# Reading the interface of a minibinder for an eL8-family protein

The target is a ribosomal protein eL8/eL30/eS12/Gadd45 domain-containing protein, or one domain of it: MNLLGLATRARKTVSGTELVIGEIKKGKLKCIIIASDLAENSHKEVLAALNDRPIPVVDAFSADEISQAVGKRRKVLALTDQGFAKALLAKIKEGV

Our starting design is a minibinder of 70 residues: MSDEAMAELFFFLDDLADREIKKGANEKMFRDYKLKLIELYFDFETAPEKKKKGIAKRILKLAREILRVA

The predicted pose of the binder on its target:
């Protein structure tokens, strides 16, 4: 999926579980992407950190796809740009 | 226009739109332009080769619109 790679090249991503969780409070995350093959405990950690904040969560990408998009091994990614977030979410809805 | 040149144009316009949004005077217009630009460029990257020229023309038209009002 090249949209995550495009966002990374545009410098609109934050990657890594700890950094993404830490950034949730700052209000700049527009979408969180959690690997579809992420272990259940790690998935719960991210969801707990959200604490009812209305940030969309996407699980349509594997860890391999996320890692390829950011150029290093990552299982969690976030978009910091509303345009890329809207484009991603629209693409996922079209796949339904 | 080469795929590399289209990528350079995309990143230039994406950055330009971000700057205009930050200025605030025409925020909604540039947010709309930016979303269309992202969608068109993604379509260009993923399109079959035979369709790329048509999409590239649409990107160039959008680029001229953005540059005219920026």
């Amino acid at each position: 999926m090249n949209l995550l790679g495009l966002a990374t090249r545009a410098r609109k991503t934050v990657s890594g579980t700890e950094l993404v969780i830490g950034e949730i409070k700052k209000g700049k995350l527009k979408c969180i992407i959690i690997a579809s093959d992420l272990a259940e405990n790690s998935h719960k950690e991210v969801l707990a950190a959200l604490n009812d904040r209305p940030i969309p969560v996407v699980d349509a990408f594997s860890a391999d796809e996320i890692s390829q998009a950011v150029g290093k091994r990552r299982k969690v990614l976030a978009l910091t740009d509303q345009g890329f977030a809207k484009a991603l979410l629209a693409k996922i809805k079209e796949g339904v | 226009m080469s795929d590399e040149a289209m990528a350079e144009l995309f990143f230039f316009l994406d950055d330009l739109a971000d700057r205009e949004i930050k200025k605030g005077a025409n925020e909604k217009m540039f947010r709309d332009y930016k979303l269309k630009l992202i969608e068109l460029y993604f379509d260009f990257e993923t399109a079959p080769e035979k369709k790329k020229k048509g999409i590239a023309k649409r990107i160039l038209k959008l680029a001229r619109e953005i540059l005219r009002v920026a």

The target's site has a nonpolar patch, including L3, L6, A10, F84 and A87, alongside the charged R9, K12, D81 and K91. The binder meets it with helices 1 and 2. Every structure and change in binding here is computed, and none is measured.

Each step mutates the parent, our best design so far. Mutated positions always belong to the binder.

## Along helix 2

Does R to N at position 31, with K to R at position 34, hurt or help binding? It hurts badly, by prediction. In the parent, R31 grazes target Q82, while K34 forms a salt bridge with target D81 near the like-charged K12. The variant cannot be placed reliably on the target, so we have no new contacts to compare.

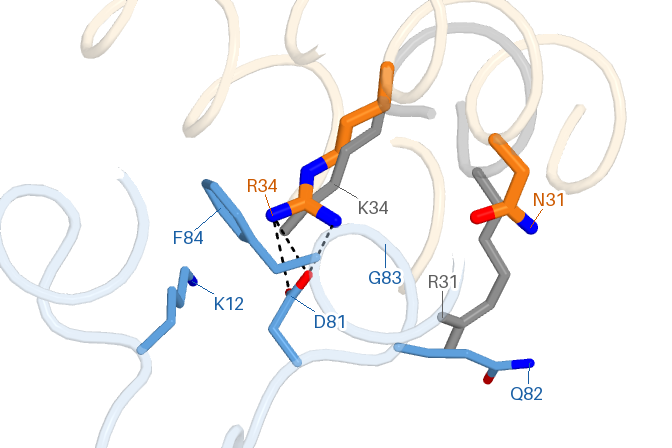
R to N at position 31 and K to R at position 34, old side chains gray and new ones orange, with target K12, D81 and Q82 in blue. Here and below, any dashes link polar atoms that lie close in one sampled model; a bond that most other predictions lack is treated as absent in the text.

Is F to Y at position 42, with E to D at position 45, a gain or a loss? A large predicted loss. Y42 still lies against target N2, L3 and K91 but leaves M1. D45 merely brushes M1 and lacks the salt bridge E45 makes with target R9, perhaps because aspartate is one carbon shorter.

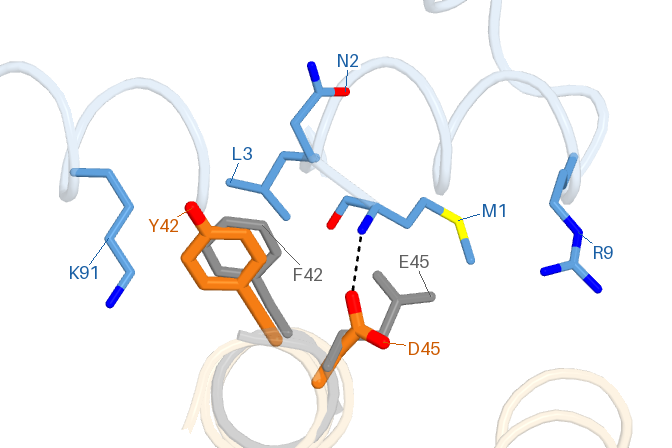
F to Y at position 42 and E to D at position 45, with target L3, R9 and K91.

Which way do Y to H at position 41 and F to V at position 42 push binding? Steeply downward, in the model. H41 keeps tyrosine's contact with target L6, but V42 reaches only L3, losing M1, N2 and K91. Binder D43 also loses its salt bridge to target K91. Valine may be too small here.

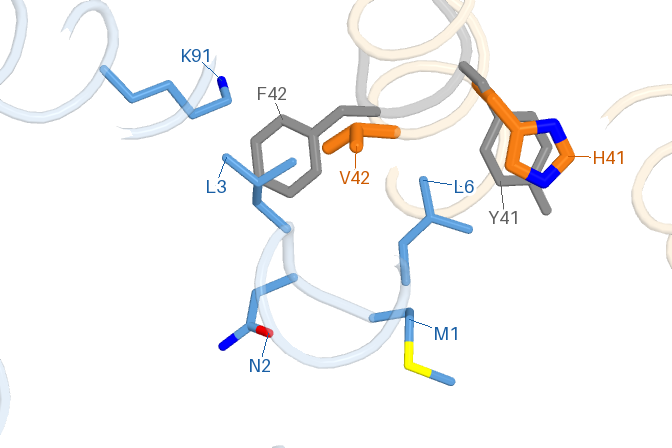
Y to H at position 41 and F to V at position 42, with target L3, L6 and K91.

True or false: R to Y at position 31 strengthens binding? False; predicted binding weakens. The ring rests against target Q82, which arginine only grazes, so the contacts leave the loss unexplained.

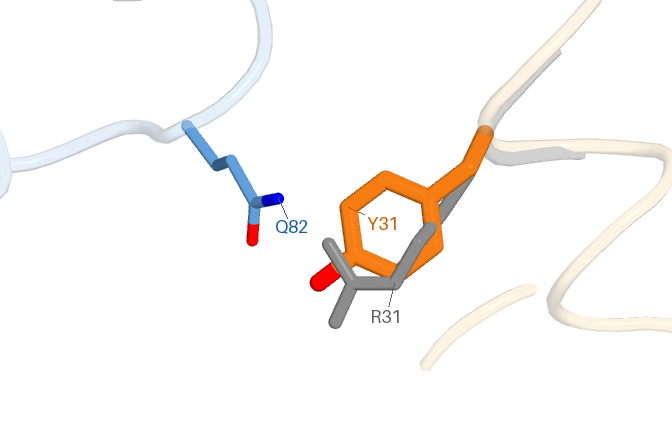
R to Y at position 31, beside target Q82.

## The outer surface and the middle of helix 2

Do E to R at position 4 and E to Q at position 65 hurt or help? They are predicted to help, and both enter the parent. These positions, on helices 1 and 3, have no lasting target contact before or after, so the contacts offer no reason.

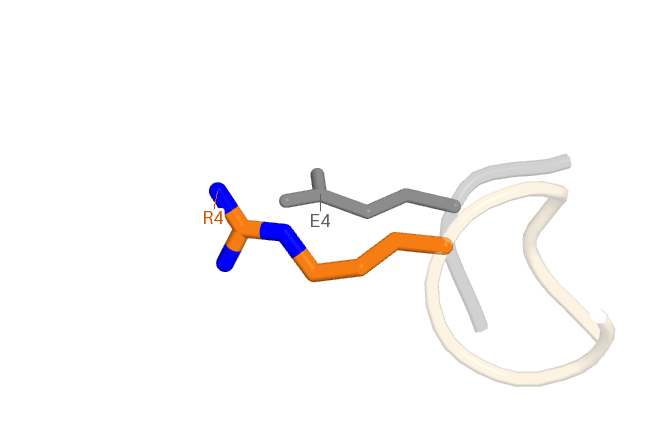
E to R at position 4, with no target residue close enough to draw.

Would you call L to R at position 35, with I to L at position 38, a gain or a loss? A heavy loss, as modelled. The parent's L35 lies against target K86 and A87, and its I38 against target G83 and F84. No dependable arrangement emerges for the variant. A positive charge beside K86 could be unfavorable, as could the altered branching at 38.

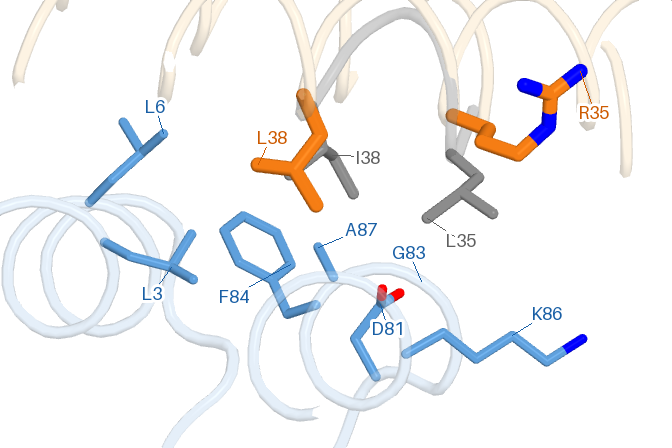
L to R at position 35 and I to L at position 38, with target G83, F84, K86 and A87.

Where do K to R at position 34 and Y to F at position 41 send binding? Far downward, by prediction. In the parent, K34 pairs with target D81 and Y41 meets target L6; the variant's placement is uncertain. Both steps containing R34 end this way, which casts suspicion on arginine without isolating it.

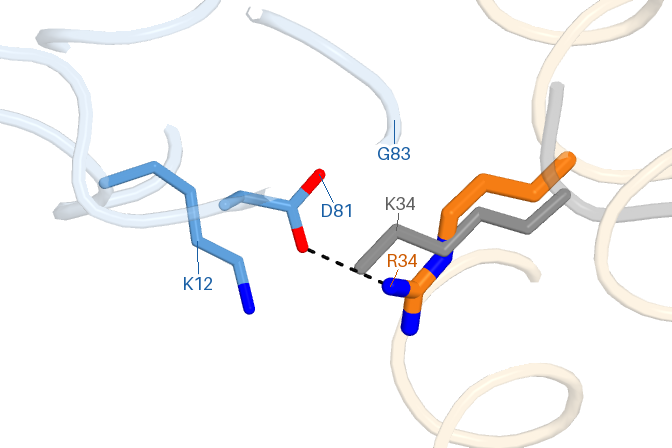
K to R at position 34, with target K12, D81 and G83.

Is it true that K to A at position 22, with E to L at position 39, strengthens binding? True, predicted binding improves, and we keep both. Position 22 makes no stable contact either way. Where E39 skims target A87, L39 settles against A87 and K91, and binder I38 now reaches A87 too. Leucine plausibly suits alanine's methyl group and lysine's hydrocarbon stem, though neither mutation is tested alone.

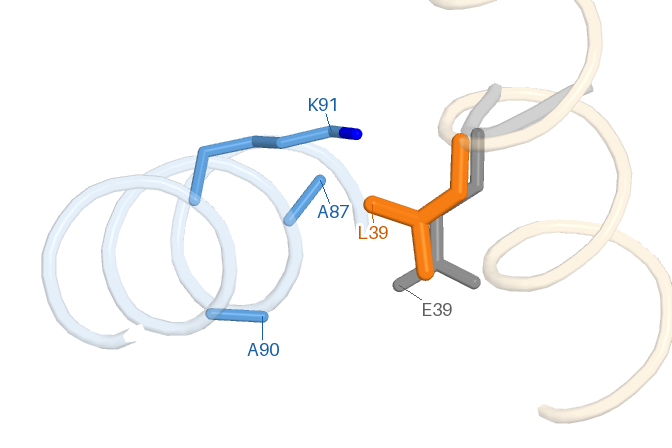
E to L at position 39, with target A87, A90 and K91.

## Helix 1, the edge of the site and beyond

Does D to L at position 14 hurt or help? It helps predicted binding and joins the parent. This helix 1 residue trades a salt bridge with target K12 for packing against target F84. Meanwhile, binder F10 loses target F84, and binder F11 loses target L6. Covering the aromatic ring with leucine may be worth more than a charge pair that must compete with water.

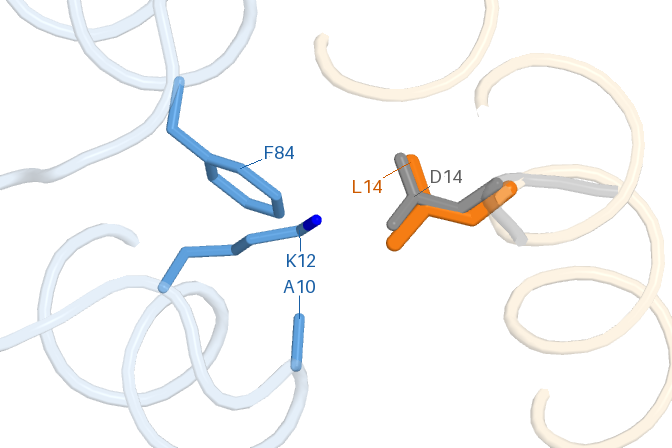
D to L at position 14, with target A10, K12 and F84.

Is L to I at position 35 a gain or a loss? A wash, in the model, so leucine stays. Isoleucine keeps target K86 but loses A87, suggesting some tolerance for a nonpolar side chain of the same size.

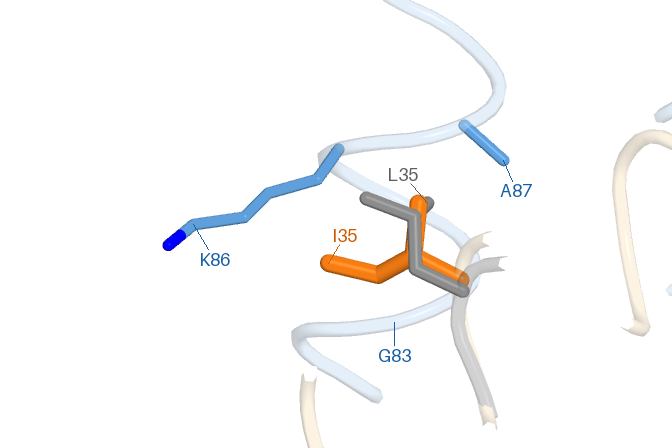
L to I at position 35, with target G83, K86 and A87.

In which direction do L to V at position 40 and E to K at position 49 push binding? Nowhere much, by prediction, and the parent stands. Neither position, on helices 2 and 3 respectively, steadily engages the target before or after.

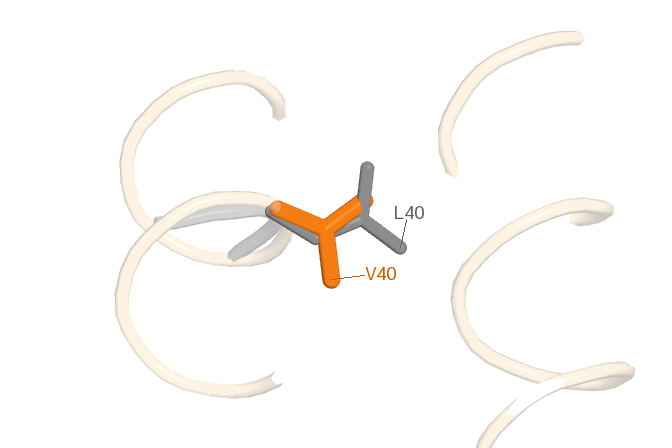
L to V at position 40, with no target residue near enough to show.

True or false: R to K at position 31, with L to I at position 39, strengthens binding? False; computed binding is essentially unchanged, and neither is kept. The parent's R31 now donates a hydrogen bond to target Q82, which K31 loses. I39 holds target A87 but releases K91. Those contacts appear dispensable here.

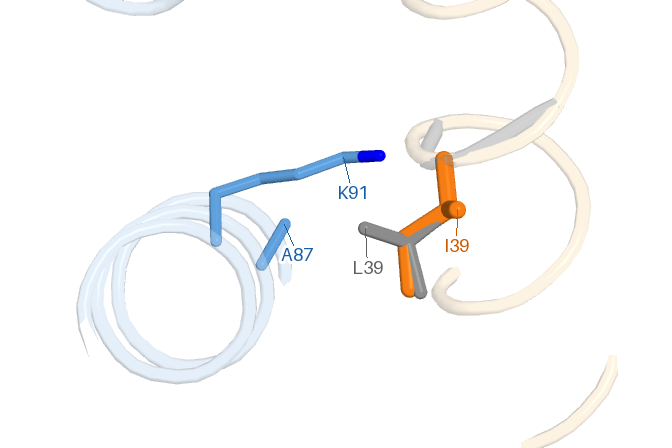
L to I at position 39, with target A87 and K91.

Do E to D at position 8 and R to A at position 68 hurt or help? Neither, as modelled, so the parent is unchanged. Old and new side chains alike, on helices 1 and 3, lack persistent target contacts.

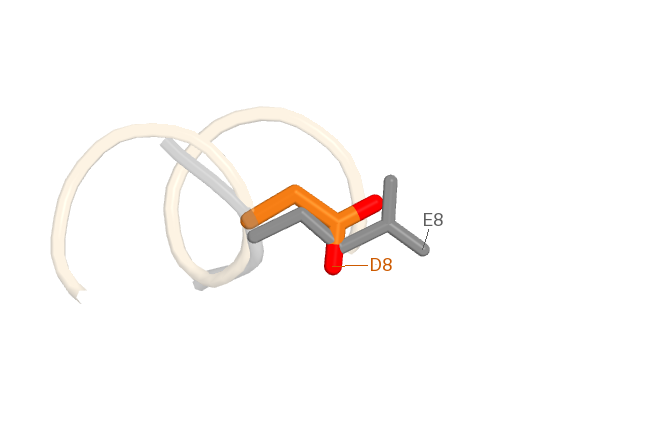
E to D at position 8, with no target residue within drawing range.

Is R to L at position 31, with L to P at position 39, a gain or a loss? A predicted loss. L31 replaces the hydrogen bond to target Q82 with packing. P39 leaves target K91 and hardly reaches A87, which binder L35 and I38 also lose. Binder L35 does gain target G83, binder F42 gains target L6, and binder K34 escapes target K12. Proline, lacking a backbone hydrogen to donate, may distort helix 2.

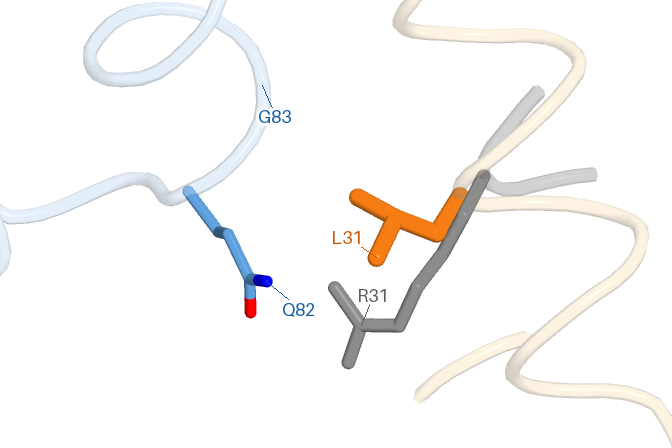
R to L at position 31, with target Q82 and G83.

## The phenylalanine pair and positions 34 to 39

Which way do F to V at position 10 and F to S at position 11 move binding? Sharply downward, the model predicts. The parent's F10 covers target L6, and its F11 covers target R9 and A10. The variant finds no trustworthy placement, possibly because removing both rings strips too much nonpolar surface from helix 1.

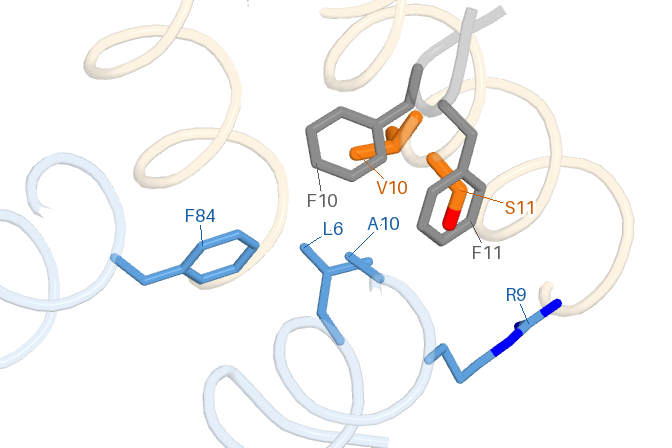
F to V at position 10 and F to S at position 11, with target L6, R9 and A10.

Is it true that K to N at position 34, with L to Q at position 35, strengthens binding? False; predicted binding is much weaker. Neutral N34 only grazes target D81, losing the salt bridge, and Q35 keeps target K86 without A87. Binder F10, R31 and E45 also lose target L6, Q82 and R9 respectively, suggesting a wider loosening.

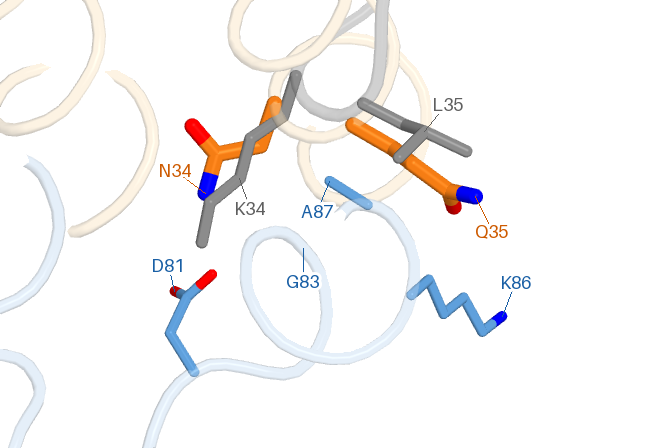
K to N at position 34 and L to Q at position 35, with target D81, K86 and A87.

Do L to Q at position 35 and L to E at position 39 hurt or help? They greatly hurt modelled binding. Q35 retains target K86 but loses A87, while E39 retains target A87 but loses K91. Polar groups are probably poor replacements for the two leucines around that alanine.

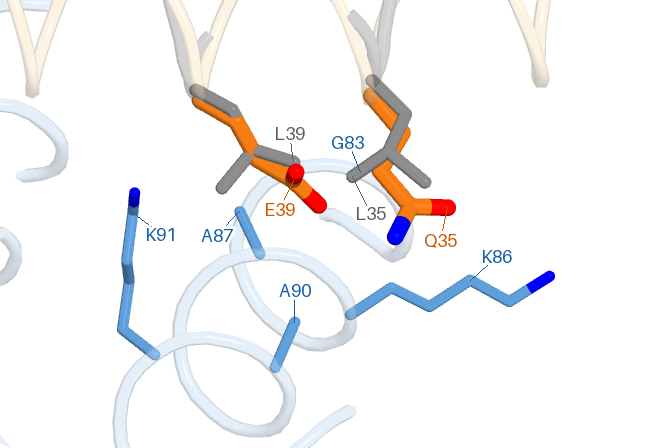
L to Q at position 35 and L to E at position 39, with target K86, A87 and K91.

Would you call L to Y at position 35, with I to F at position 38, a gain or a loss? A large computed loss. Y35 adds target G83 to K86 and A87. F38 trades target G83 for L3 and L6, keeping F84 and A87, and binder R31 gains packing against target Q82. These broader contacts do not explain the loss, though the rings may be too bulky.

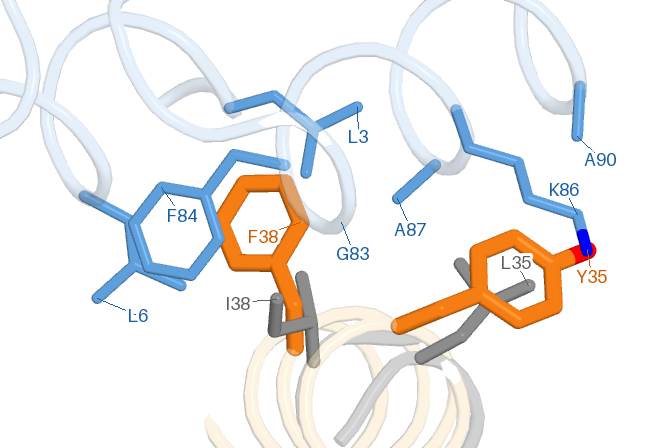
L to Y at position 35 and I to F at position 38, with target L3, L6, F84 and A87.

## The whole interface

The best design carries R4, L14, A22, L39 and Q65. It is predicted to bind far better than the start, through a confidently modelled interface.

Its sequence is: MSDRAMAELFFFLLDLADREIAKGANEKMFRDYKLKLILLYFDFETAPEKKKKGIAKRILKLARQILRVA

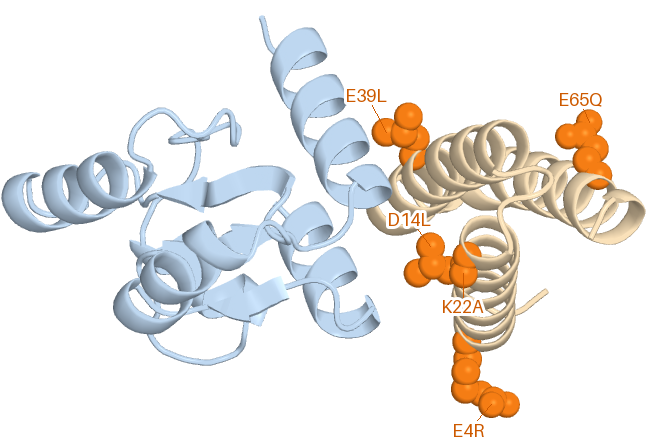
The final complex, target pale blue and binder pale orange, with side chains that differ from the start as orange spheres.

What does this target want from a binder? The predictions favor medium-sized aliphatic side chains at binder positions 14, 35, 38 and 39, covering target F84 and A87. Leucine at 14 is the only gain isolated by a single mutation, and isoleucine seems tolerated at 35 and 39. They also favor keeping the binder's aromatic F10, F11, Y41 and F42 against the target's first helix.

Around that patch, the favored design pairs binder K34 with target D81, and binder D18, D43 and E45 with target K12, K91 and R9 respectively. Yet position 14 shows that a salt bridge can be worth trading for packing.

The predictions discourage tyrosine at 31, replacing lysine at 34, polar residues at 35, rings at 35 and 38, proline or glutamate at 39, and small side chains at 10, 11 and 42. Even the conservative pairing of Y42 with D45 fares poorly. Most of these warnings come from paired mutations, so each position's share remains an inference.